# Shaping a minibinder against an ArnR1-like winged helix protein

The target is an ArnR1-like winged helix-turn-helix domain-containing protein from Enterobacterales: MKIGQRQQSILSAIYKNGGKFWPSCGIVWLNFSTTRTILDSLVKKRLLTDKGNCRYTITEKGKELGDPDRYFKELLNKQLKSRKRSS

The starting design is a 73-residue minibinder: HSELEIARAVLQLFRLLAKRYGNSPEGVYFFFYRFRDQAREFLKRNRSLYSESEISEIERILDRFERKFRELQ

One part of the target's site runs along a helix from Q5 to K16, beside the G26–L30 loop. The other is a mostly helical stretch from P68 to K84, which offers the hydrophobic side chains Y71, F72, L75, L76 and L80. The binder meets this surface mainly with its first two helices.

Each candidate carries one mutation and is compared with the current lead, the best design so far. All structures and outcomes reflect a computer model's view of the interface, and none is a laboratory measurement.

## Helix 2 and the target's N-terminal region

In this binder, Y29L is predicted to reduce binding sharply. Y29, on helix 2, rests against target V28, W29 and L30 and hydrogen-bonds to the L30 backbone. With leucine, the binder cannot be placed with confidence. Leucine is hydrophobic but has neither the ring nor the hydroxyl, so either loss could matter.

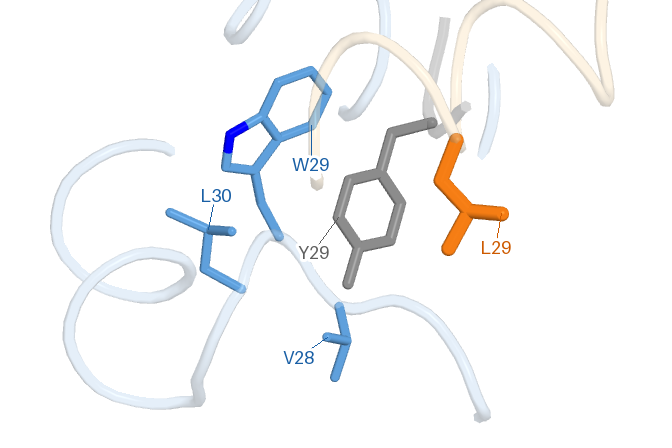
Y29L, overlaid on the earlier design's pose beside target V28, W29 and L30, with the old side chain gray, the new one orange and target residues blue. Throughout, dashed lines are the polar contacts of just the one model drawn; the text goes by what most predictions agree on, which may be fewer bonds.

The next candidate is Y33I, and the computed verdict is strongly destabilizing for binding. One turn along helix 2, Y33 lies against target S9 and A13. Its backbone hydrogen-bonds to target K16, and its side chain to the backbone of target V28. The variant has no reliable bound arrangement, perhaps because a short, branched side chain cannot bridge the target's helix and loop.

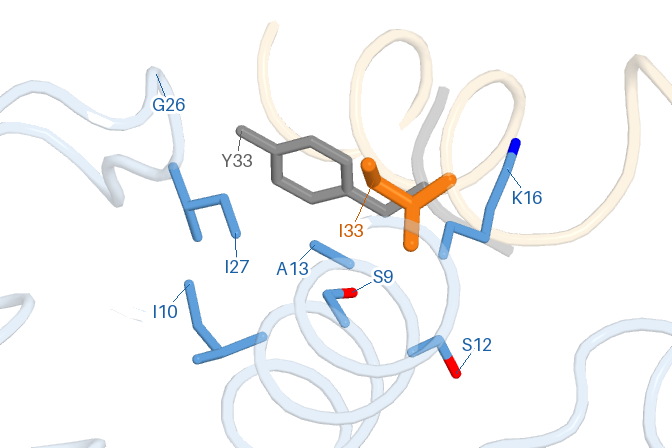
Y33I among target residues including S9, A13 and K16.

For Y33F, the prediction is reduced binding. Phenylalanine keeps the ring but lacks the hydroxyl that bonds to target V28, and the binder's placement is again uncertain. The penalty is milder than with isoleucine, suggesting that ring and hydroxyl both contribute.

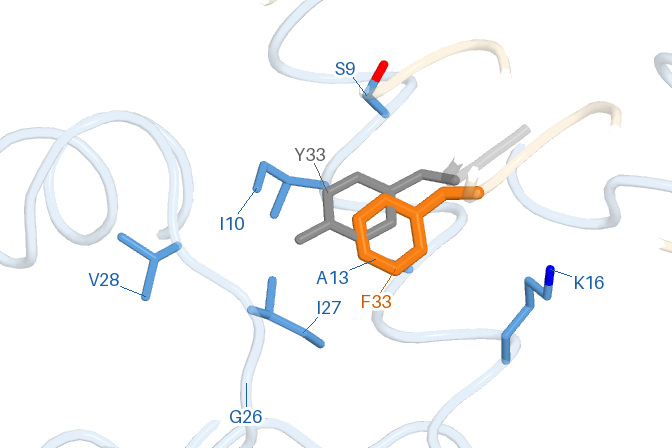
Y33F near target S9, A13, K16 and V28.

One would expect the R34V variant to bind more tightly than the current lead. In helix 2, R34 hydrogen-bonds to target Q5 and touches Q8, S9 and Y71. Valine keeps only the contacts with target Q8 and Y71. However, binder F30 now meets target Q5 and makes a backbone hydrogen bond to target S9, while binder V10 reaches target L76. A compact, uncharged side chain may let its neighbors settle closer. This candidate becomes the current lead.

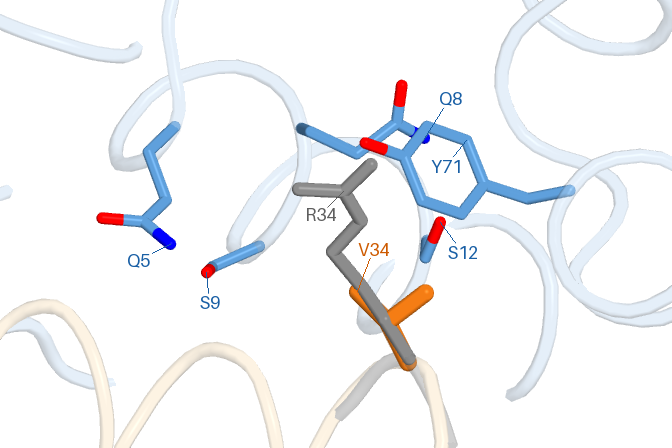
R34V with target Q5, Q8, S9, S12 and Y71.

E26W weakens the modelled affinity. E26, early in helix 2, contacts target R6 and W29 and forms a salt bridge with that arginine. Tryptophan touches both residues but cannot pair with the charge, and binder V10 loses its contact with target L76. Aromatic bulk seems a poor substitute for the carboxylate.

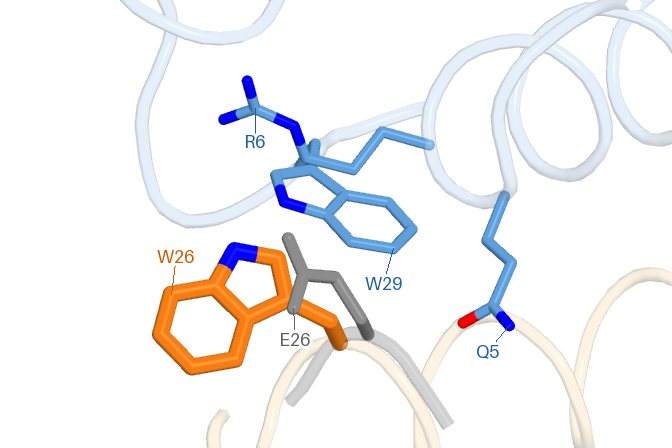
E26W beside target Q5, R6 and W29.

## The margins of the interface

In this binder, Y21T makes little difference to predicted binding. Y21, on helix 1, only grazes target Q5, and threonine does the same. There seems to be little interaction to lose, and the lead keeps its tyrosine.

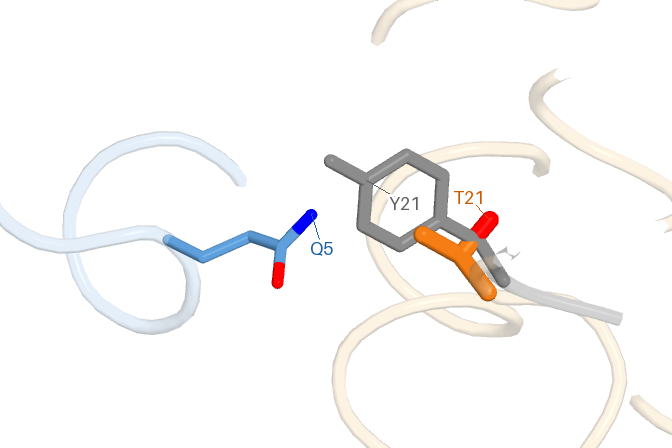
Y21T next to target Q5.

With F32H, the computed verdict is stabilizing for binding. Both side chains barely reach target K16 from this helix 2 position, although binder F35 gains a contact with target L75. The more polar histidine may suit the edge of an interface, but its own contacts do not explain the result. F32H joins R34V in the current lead.

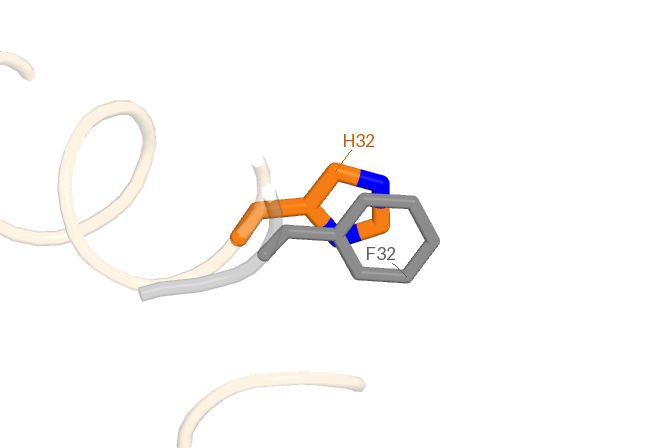
F32H, with no target residue near enough to be drawn.

For Q73G, the predicted call is reduced binding. The binder's terminal glutamine brushes target V28, whereas glycine has no consistent contact. Elsewhere, binder L13 gains target Q79, but binder F30 loses target Q8 and binder F35 loses target L75. How the chain end would cause these shifts is unclear. Q73 stays.

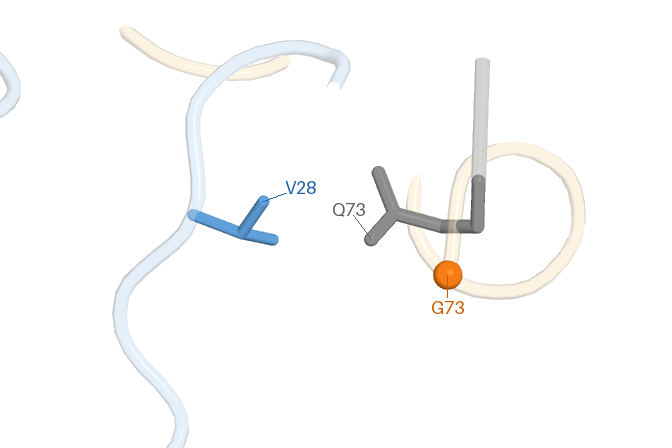
Q73G near target V28.

The V10A variant is expected to bind more tightly than the current lead. On helix 1, V10 presses against target L76, which alanine hardly reaches. In exchange, binder L13 gains target F72 and Q79, and binder F14 also meets F72, although binder Q12 stops packing against Q79. Trimming this side chain plausibly lets the neighboring hydrophobic residues seat better. The current lead now carries R34V, F32H and V10A.

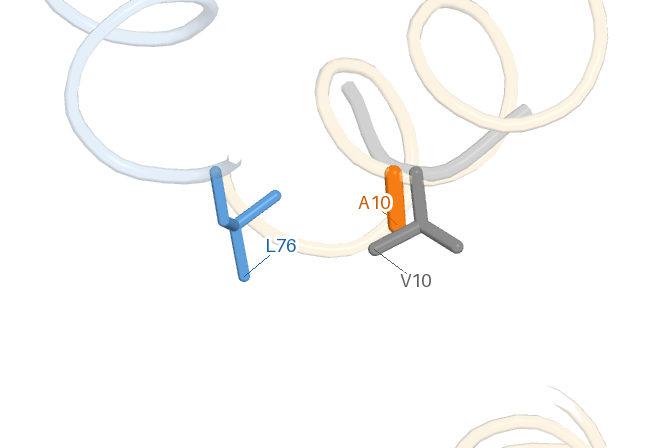
V10A opposite target L76.

## Along the contact face of helix 2

F30S weakens predicted affinity. The F30 ring lies against target Q5, Q8 and Y71. Serine stays in contact with target Q5 and hydrogen-bonds to it and to S9, but gives up Q8 and Y71. Binder F35 also loses target F72. The hydrogen bonds apparently do not repay the lost packing, perhaps because these polar groups could equally bond to water.

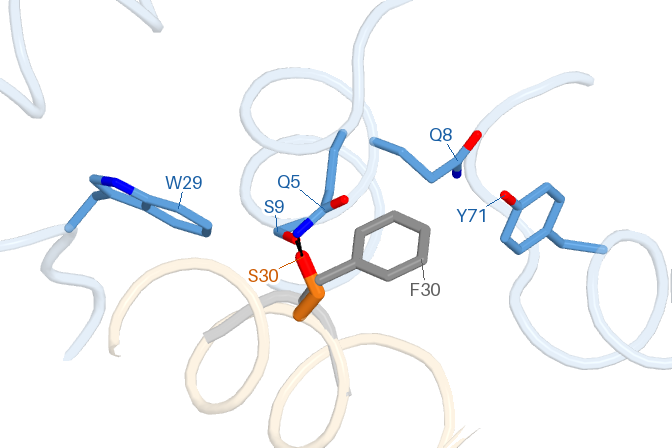
F30S with target Q5, Q8, S9, W29 and Y71.

In this binder, Y29I reduces modelled binding. In the current lead, Y29 touches target W29 and hydrogen-bonds to the backbone of target L30. Isoleucine preserves the W29 contact but cannot make the bond. Together with Y29L, this suggests that an aliphatic side chain is not enough against this loop.

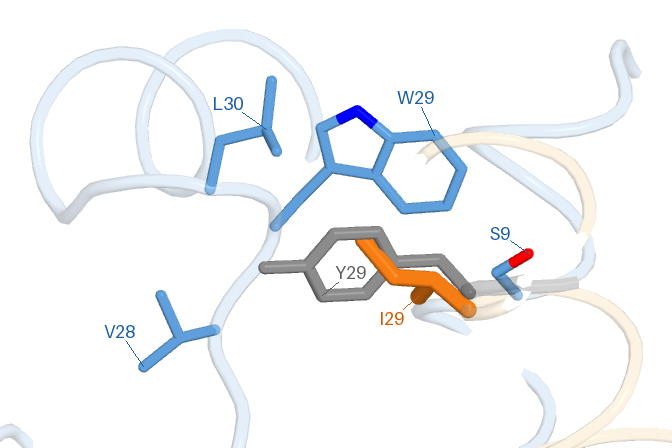
Y29I beside target S9, V28, W29 and L30.

Next comes F30W, computed to be roughly neutral for binding. Tryptophan retains target Q5, Q8 and Y71, reaches target L75 and adds a backbone hydrogen bond to target S9. Binder Q12 also gains packing and a hydrogen bond with target Q79. Against that, binder L13 and F14 lose target F72, and binder F35 loses target Y71. Gains and losses appear to cancel, and F30 stays.

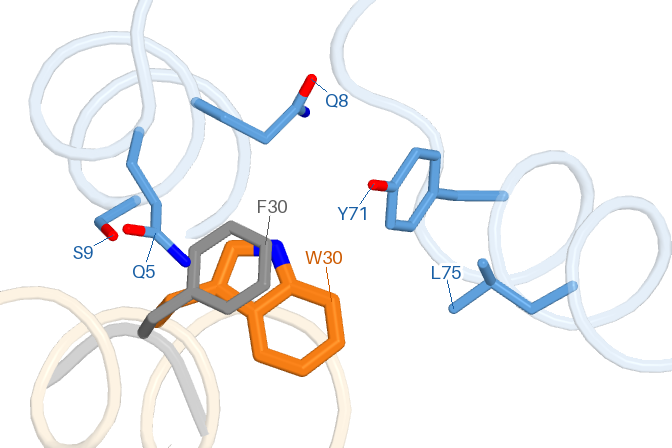
F30W among target Q5, Q8, S9, Y71 and L75.

For E26D, the prediction is essentially unchanged binding. Aspartate is one methylene shorter, yet it keeps the contacts with target R6 and W29 and the salt bridge to R6. This position's backbone hydrogen bond to target Q5 disappears, while binder F30 gains one to target S9. Read alongside E26W, this suggests that charge matters more than exact length. The lead retains E26.

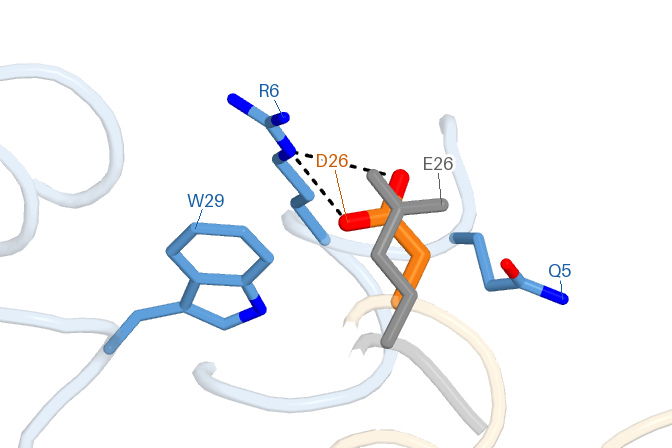
E26D with target Q5, R6 and W29.

One would expect the D37I variant to bind more weakly than the current lead. Farther along helix 2, D37 forms a salt bridge with target K16. Isoleucine only skims that lysine, and binder Q12 loses its packing against target R83. The likely cost is the missing charge pair, as with E26W.

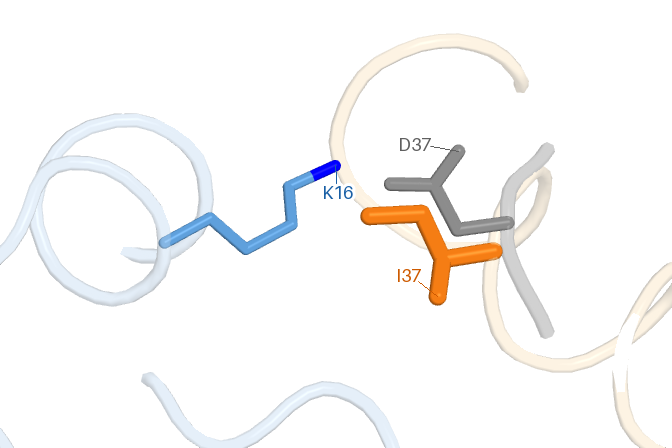
D37I facing target K16.

## The binder's N-terminal region and the target's C-terminal stretch

L13Y greatly weakens predicted affinity. From helix 1, L13 nestles among target F72, L75, L76 and Q79, of which tyrosine keeps only L75. Binder F14 also loses target F72, and a new hydrogen bond from binder Q12 to target Q79 does not appear to compensate. The longer, rigid, polar-tipped side chain probably fits this largely hydrophobic patch poorly.

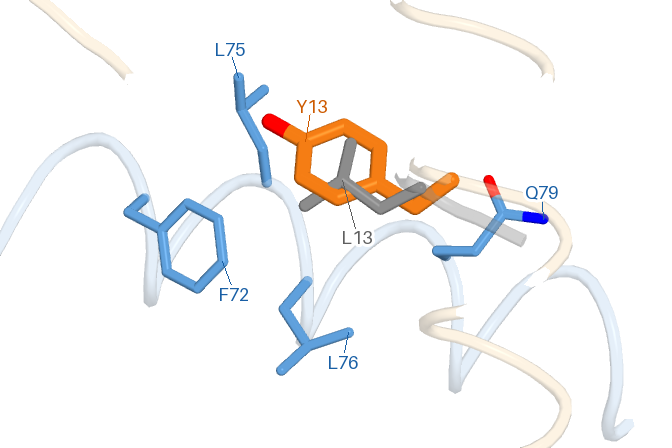
L13Y with target F72, L75, L76 and Q79.

In this binder, H1Q leaves predicted binding about the same. The N-terminal histidine leans on target L80 and K84, whereas glutamine hydrogen-bonds to K84 instead. Binder F35 loses its contact with target F72. The exchange seems about even, and H1 is kept.

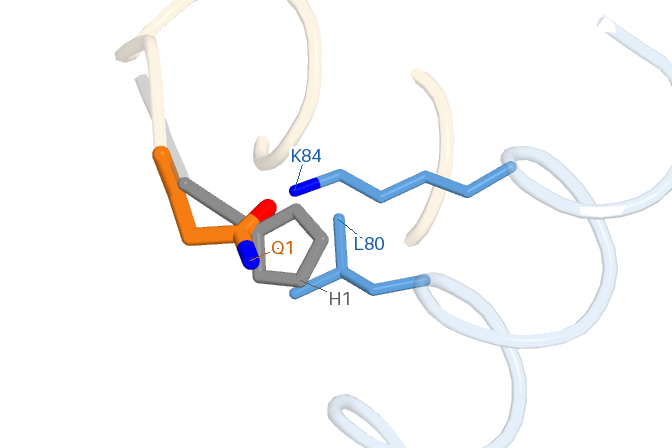
H1Q near target L80 and K84.

## The whole interface

The best design combines V10A, F32H and R34V. Its predicted binding is far better than that of the starting design, and its interface is modelled with confidence.

Its sequence is: HSELEIARAALQLFRLLAKRYGNSPEGVYFFHYVFRDQAREFLKRNRSLYSESEISEIERILDRFERKFRELQ

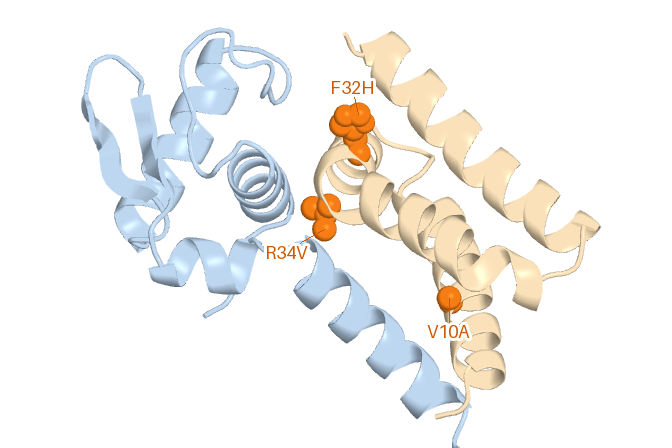
The final complex, with the target pale blue, the binder pale orange and the side chains changed by V10A, F32H and R34V as orange spheres.

The predictions favor a closely fitted hydrophobic center. Binder L13 and F35 cover the patch around target F72 and L75, supported by binder F14, Q38 and F42, although of these only position 13 is tested. Binder position 30 prefers an aromatic ring, phenylalanine or tryptophan, against target Q5, Q8 and Y71.

Around that center, they favor tyrosines at binder positions 29 and 33, whose hydroxyls can reach the backbone of the target's loop, and acidic residues at 26 and 37 to pair with target R6 and K16. Compact side chains do better at binder positions 10 and 34, and histidine is preferred to phenylalanine at 32, for unclear reasons. Positions 1 and 21 tolerate the substitutions tried.

On the same predictions, a binder should avoid replacing either loop-facing tyrosine, trading a salt bridge for hydrophobic bulk, shrinking F30 to serine, putting tyrosine at position 13 or turning its terminal glutamine into glycine.